# Editing a nanobody against a glyoxalase-family protein

The surface covered by the nanobody spanned several β-strands, adjoining loops and a helix, and mixed aromatic and aliphatic side chains with polar and charged ones. It belonged to an arthropod glyoxalase/fosfomycin resistance/dioxygenase domain-containing protein, possibly represented here by a single domain.

Target sequence: MSGGLSDQEAAKCCSEPDPATRDFIMQQTMYRIKDPKASLDFYTRVLGMRLLQKLDFPEMKFSLYFMGFEESVPETGSREERARWAFSRKATIELTQ

Starting nanobody, the binder and first lead: QVQLVESGGGLVQPGRSLRLSCAASGYIDDIYIMAWYRQAPGKQRELVASITRFGTTGYADSVKGRFTISRDNGKNTVYLQMNSLKPEDTAVYYCNVILMDYWGQGTQVTVSS

The predicted pose of the binder on its target:
């Protein structure tokens, strides 16, 4: 018993996207982090991401760092507007401390 | 653009349990962090519990260990399981989408002998 499909077998299992879902994307995932300084350095310097938004909830003792591949981050807007922008970006990672 | 409807409040005896629900509808991209607040007569509204889209929870010290927040993202509904209720928990409980200023109408919880 092989450990996995051959390359040819794997290709045969793939189909063209259904028209109803062909525009779907992997929008977001989440990682829990211990050290936000180290994580921010890694995700920005090594992986080329930007910090899209930082949200702190001190009463509830957690912080969120939204990372993604945007060319720029809006510098204006209320906290609500900035958060709404970050929440709607595609292909983001929520780093949760 | 987001509507929040709370339910599950009522009058219960101390030591009993209630489960609050908040059904959210409308623009779901705004529904990231959901929270329960409560306001007792003559007091300021206080944050009770919060939960993020990915299930990270937070609790006020006064309810930690007794209350549990959870959410069903398929139904856009958040729940507050309130166990071991005390008279001090008497308040109107409000559902909120944090940072987006969406509030429900509130549901009354009364804990009395």
């Amino acid at each position: 018993m092989s450990g996995g499909l051959s390359d040819q077998e794997a290709a045969k299992c793939c189909s063209e996207p259904d028209p109803a879902t062909r525009d779907f994307i992997m929008q977001q995932t989440m990682y829990r982090i211990k050290d936000p300084k180290a994580s921010l350095d890694f995700y920005t310097r090594v992986l080329g991401m930007r910090l899209l938004q930082k949200l702190d909830f001190p009463e509830m003792k957690f912080s969120l760092y939204f990372m993604g591949f945007e060319e720029s981050v809006p510098e204006t807007g209320s906290r609500e507007e900035r958060a709404r922008w970050a929440f709607s970006r595609k292909a983001t990672i929520e780093l949760t401390q | 653009q987001v509507q929040l409807v709370e339910s599950g409040g009522g009058l219960v005896q101390p030591g009993r349990s209630l489960r609050l629900s908040c059904a959210a509808s409308g623009y779901i991209d705004d529904i990231y962090i959901m929270a329960w607040y409560r306001q007792a007569p003559g007091k300021q509204r206080e944050l009770v519990a919060s939960i993020t889209r990915f299930g990270t929870t937070g609790y006020a010290d006064s309810v930690k260990g007794r209350f549990t927040i959870s959410r069903d993202n398929g139904k856009n509904t958040v729940y507050l399981q309130m166990n071991s209720l005390k008279p001090e928990d008497t308040a109107v409980y409000y559902c909120n989408v944090i940072l987006m200023d969406y509030w429900g109408q509130g549901t009354q919880v009364t804990v009395s002998s």

Every structure and binding outcome below was computed, and none was measured. Positions are numbered sequentially along each chain, without an antibody numbering scheme.

## Design 1

Y to L at position 32 (CDR1) and L to V at position 99 (CDR3) together lowered predicted affinity. Binder Y32 had hydrogen-bonded to target Q28 and E94 while lying against F66 and F87, and binder L99 had touched target L55 and R79. Leucine lacks the hydroxyl and valine has less reach, but the edited binder could not be placed reliably, and neither edit could be singled out.

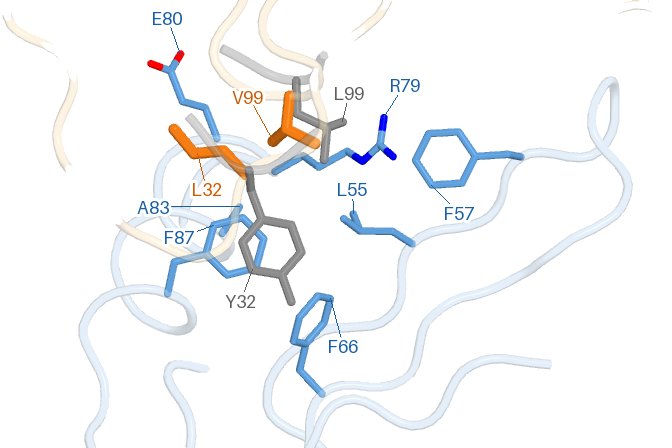
Binder edits Y32L and L99V near target L55, F66, R79 and F87, with old side chains gray, new ones orange and target residues blue. Throughout, dashed lines are the polar contacts of just the one model drawn; a bond that most other predictions lack is treated as absent in the text.

## Design 2

With T to S at position 56 (CDR2), the binder was predicted to bind more weakly. The threonine had hydrogen-bonded to target R32 and rested against F62 and T96. Serine keeps the hydroxyl, so the missing methyl may have mattered, although the model was too uncertain to show this.

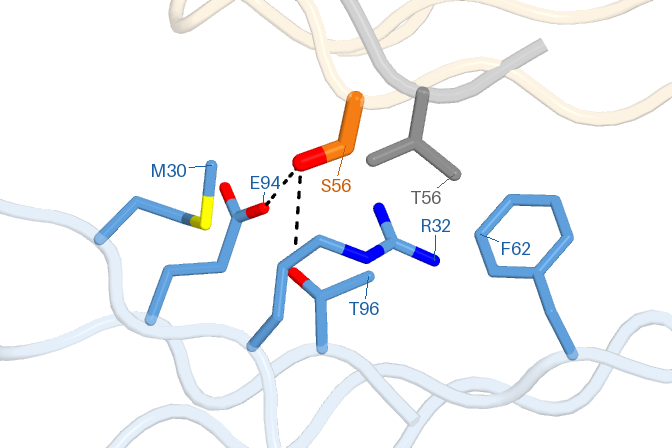
Binder edit T56S near target R32, F62 and T96.

## Design 3

Y to R at position 32 decreased predicted affinity. No dependable binding geometry emerged. Arginine could in principle pair with target E94, but probably could not replace a ring seated against target F66 and F87.

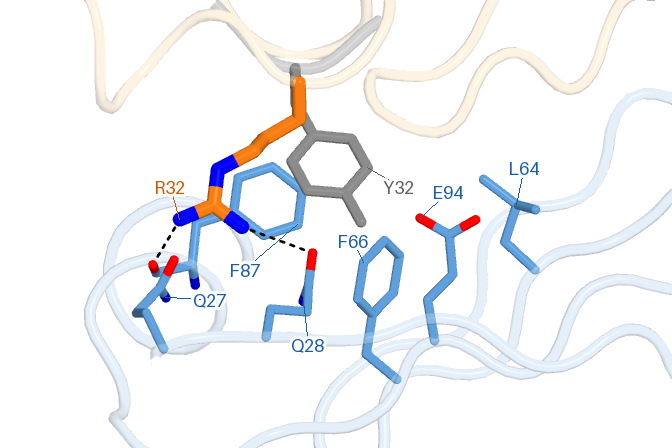
Binder edit Y32R near target Q28, F66, F87 and E94.

## Design 4

S to G at position 50 (CDR2) increased predicted affinity, and this design became the current lead. Serine had only grazed target M60 and F62, and glycine grazed M60 alone. These faint contacts did not explain the gain.

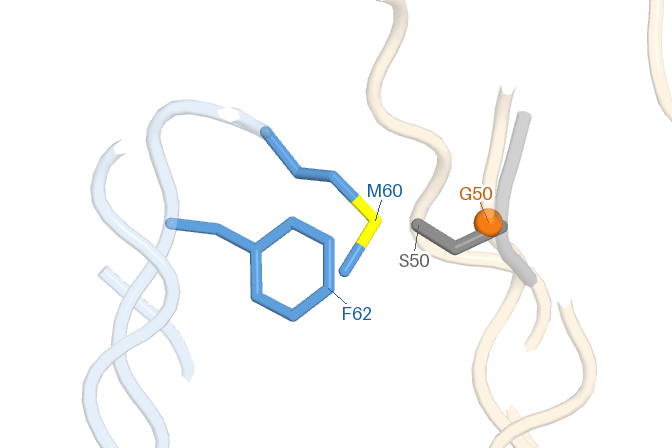
Binder edit S50G near target M60 and F62.

## Design 5

After R to T at position 53 (CDR2), predicted affinity was lower than in the current lead. Arginine had brushed target Q27 and Q28, whereas the shorter threonine made no lasting contact. Binder T56 also lost its hydrogen bond to target R32, and new contacts from binder I33 and Y102 apparently did not compensate.

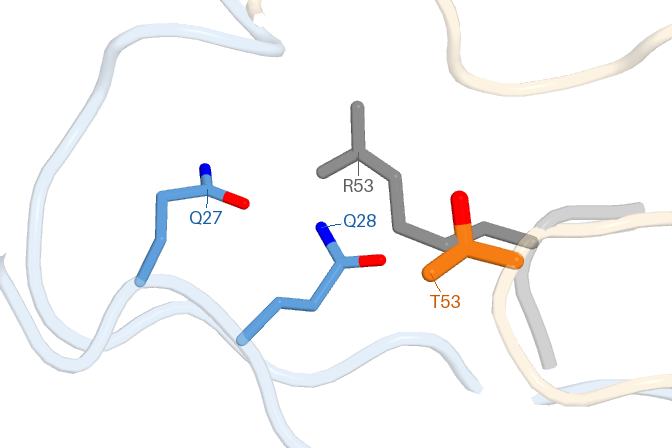
Binder edit R53T near target Q27 and Q28.

## Design 6

D to Y at position 29 (CDR1) gave a binder predicted to bind more tightly, and the edit was kept. Aspartate had made no persistent contact, while tyrosine reached target Q27, F87 and S88. Binder Y27 now leaned on target R84, and binder R53 hydrogen-bonded to target Q27 and Q28. The ring plausibly filled unused surface and steadied its neighbours.

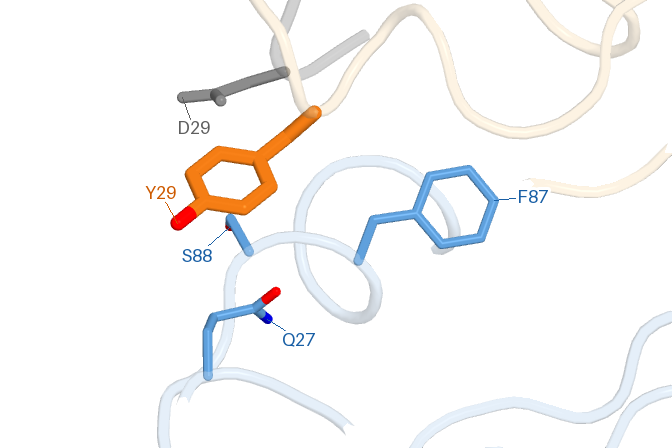
Binder edit D29Y near target Q27, F87 and S88.

## Design 7

Combining T to P at position 56 with M to W at position 100 (CDR3) made predicted affinity much lower. Proline, having no hydroxyl, gave up the hydrogen bond to target R32 and lost contact with F62. Tryptophan met the same target residues as methionine (E80, R84 and F87), so its bulk added no partner. Binder Y29 also left target F87. Either edit could have been responsible.

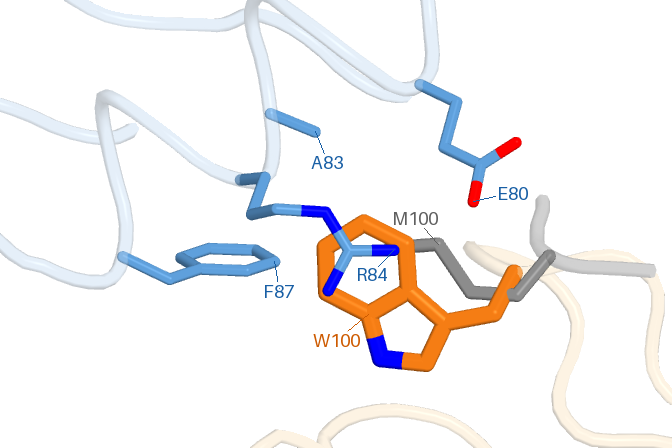
Binder edit M100W near target E80, R84 and F87.

## Design 8

L to K at position 99 sharply decreased predicted affinity. Lysine still touched target L55 but brought a positive charge close to target R79, which leucine had simply rested against. Repulsion was a likely cause, and binder Y27 and Y29 lost contacts as well.

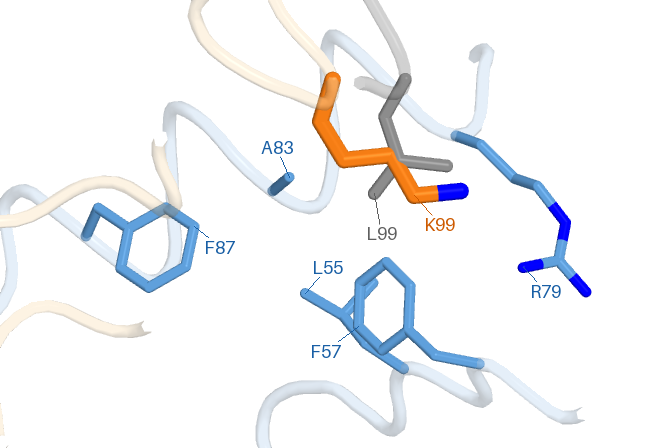
Binder edit L99K near target L55 and R79.

## Design 9

With Y to D at position 27 (CDR1) and I to E at position 98 (CDR3), predicted affinity was higher, and both edits entered the current lead. Binder D27 formed a salt bridge with target R84, replacing the tyrosine's simple contact, while binder E98 touched target F57 and M60 as isoleucine had. Binder Y29 gained a hydrogen bond to target Q27 and contact with R84. The charge pair offered a plausible explanation, but neither edit was tested alone.

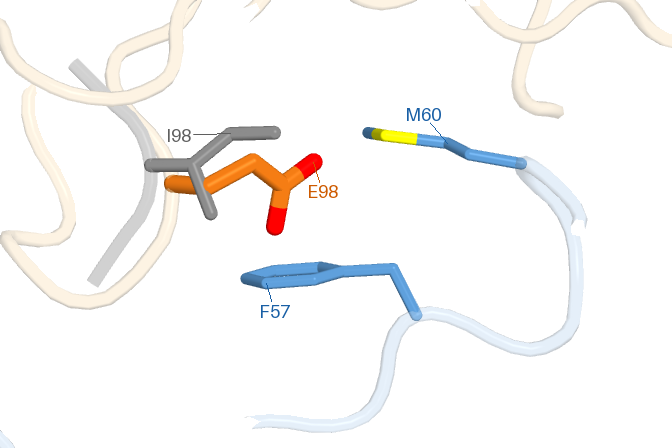
Binder edit I98E near target F57 and M60.

## Design 10

D to T at position 27 together with I to P at position 33 (CDR1) was predicted to weaken binding. Neutral threonine lost the salt bridge to target R84. Proline kept target L64 and picked up L55, but lost isoleucine's contacts with F57 and F87. Binder Y29 also came away from target Q27 and R84. The two edits' effects could not be separated.

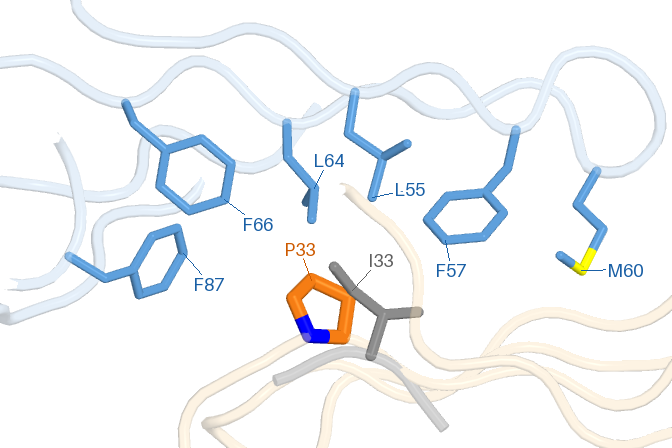
Binder edit I33P near target L55, F57, L64 and F87.

## Design 11

Y to K at position 32 and T to V at position 56 yielded a design predicted to bind far more weakly. Lysine hydrogen-bonded to target Q27 and touched F87, but abandoned Q28, F66 and E94. Valine matched threonine's shape and kept its neighbours, yet could not hydrogen-bond to target R32. Both positions thus lost their original polar links, and the salt bridge from binder D27 also disappeared.

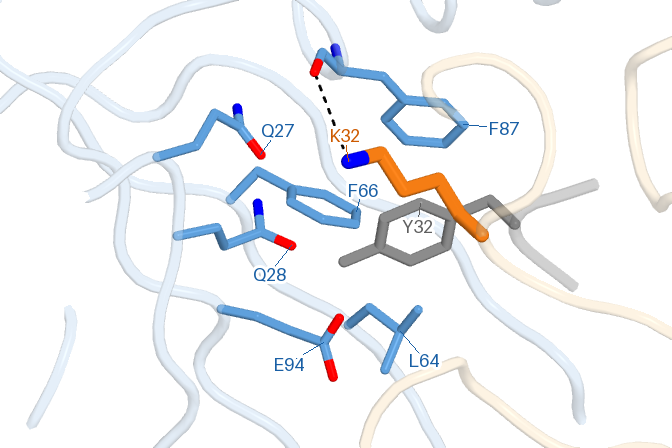
Binder edit Y32K near target Q27, Q28, F66, F87 and E94.

## Design 12

Predicted affinity decreased with Y to W at position 29. Tryptophan stayed against target Q27 and S88 but lost R84, F87 and the hydrogen bond to Q27. Binder D27 lost its salt bridge too, suggesting that the larger ring unsettled the loop.

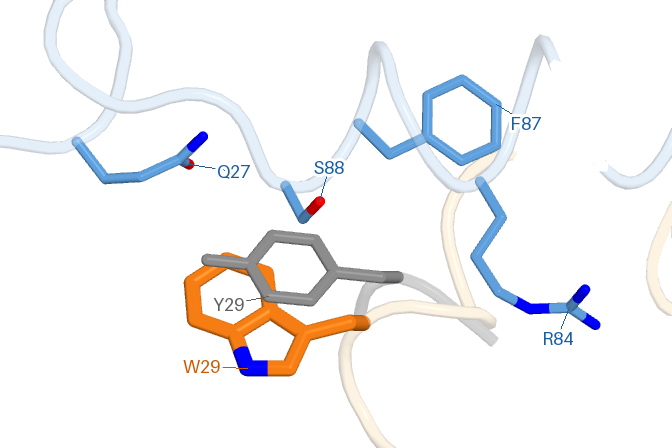
Binder edit Y29W near target Q27, R84, F87 and S88.

## Design 13

D to E at position 30 (CDR1) left predicted affinity lower. Glutamate retained the salt bridge to target R84 and lay against that side chain, but binder D27 and Y29 both lost their hold on it. The extra methylene may have disturbed an arrangement in which three binder residues shared one arginine.

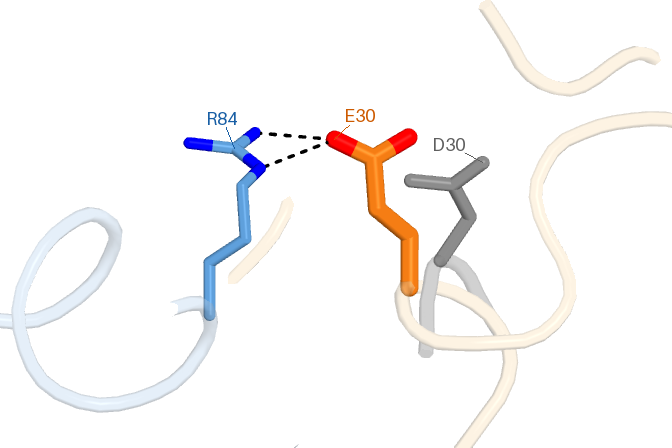
Binder edit D30E near target R84.

## Design 14

The design carrying Y to W at position 32 was predicted to bind much more weakly. Tryptophan preserved contact with target Q28, F66 and F87 and a hydrogen bond to E94, but no longer hydrogen-bonded to Q28. Binder R53 and Y29 lost hydrogen bonds to target Q28 and Q27, respectively. Alongside the other replacements here, this suggested that the site needed tyrosine's particular size and hydroxyl.

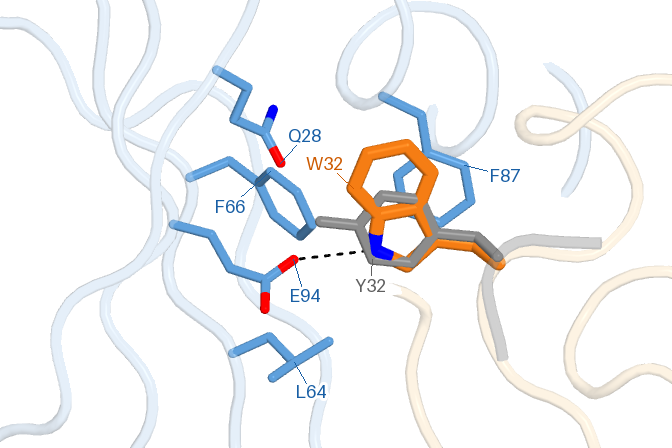
Binder edit Y32W near target Q28, F66, F87 and E94.

## Design 15

F to Y at position 54 (CDR2) reduced predicted affinity. The ring still lay against target Q28, T29, M30 and E94, and added hydrogen bonds to Q28, including its backbone. The contacts did not account for the decline, though stripping water from a hydroxyl can cost more than its new bonds return.

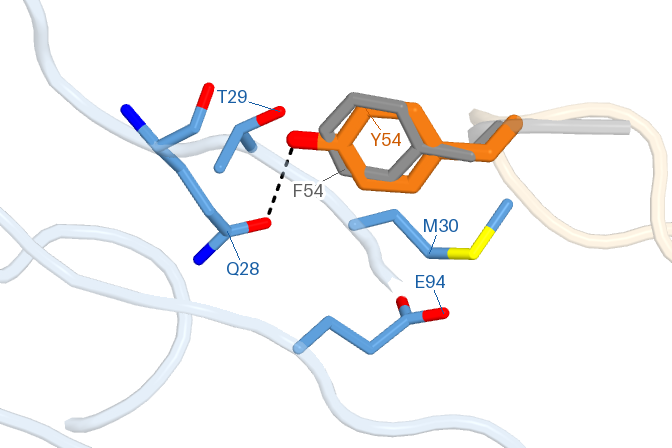
Binder edit F54Y near target Q28, T29, M30 and E94.

## Design 16

With Y to H at position 29, predicted affinity fell steeply. Histidine only skimmed target F87 and S88, losing Q27 and R84, while binder D27 and R53 lost their links to target R84 and Q27. Since aspartate and tryptophan had also fared worse, tyrosine seemed to offer the most suitable reach and shape.

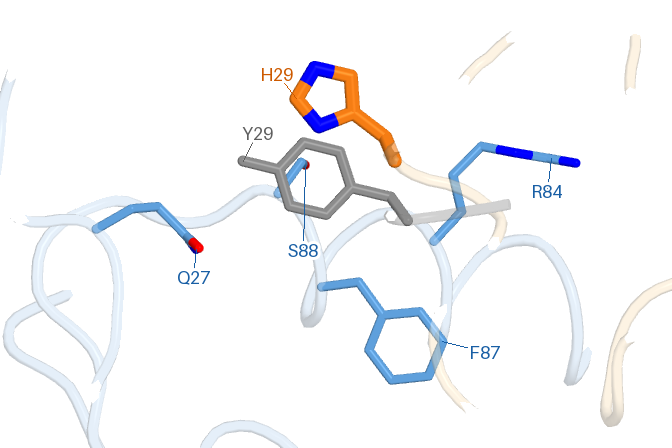
Binder edit Y29H near target Q27, R84, F87 and S88.

## The final lead

Design 9 was the best overall, carrying Y27D, D29Y, S50G and I98E. It was predicted to bind far more tightly than the starting nanobody, with a confidently modelled interface.

Final sequence: QVQLVESGGGLVQPGRSLRLSCAASGDIYDIYIMAWYRQAPGKQRELVAGITRFGTTGYADSVKGRFTISRDNGKNTVYLQMNSLKPEDTAVYYCNVELMDYWGQGTQVTVSS

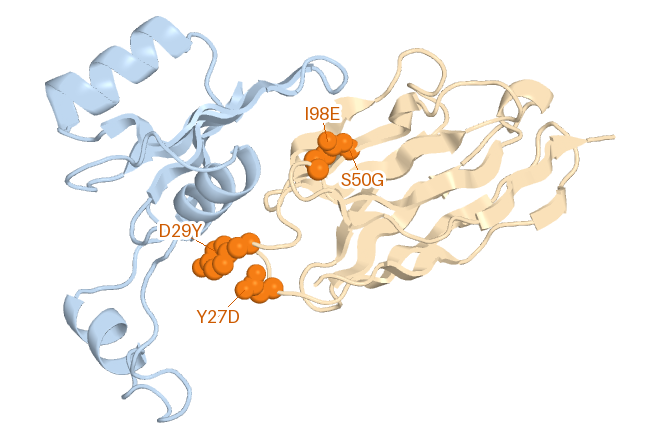
The final complex, with the target pale blue, the binder pale orange and side chains that differ from the start as orange spheres.

## What this target wants

The predictions favored a CDR1 built around two tyrosines: binder Y32 linking target Q28 and E94 beside F66 and F87, and binder Y29 spanning target Q27, R84, F87 and S88. They also favored short acidic side chains at binder positions 27 and 30 facing target R84, although D27 was gained only alongside E98.

In CDR2, they favored glycine at 50, a long arginine at 53 reaching target Q27 and Q28, phenylalanine at 54 over target Q28 to M30, and threonine at 56, offering a hydroxyl to target R32 and a methyl for nonpolar contact. Binder I33, L99 and M100 supplied hydrophobic contact around target L55, F57, L64 and F87, though positions 33 and 100 were edited only in pairs.

The predictions argued against a positive charge beside target R79, replacing either tyrosine even with another aromatic, and lengthening binder D30. They also gave no reward for the extra hydrogen bonds at binder position 54, and often penalized edits that kept local contacts while loosening the network around target Q27, Q28 and R84.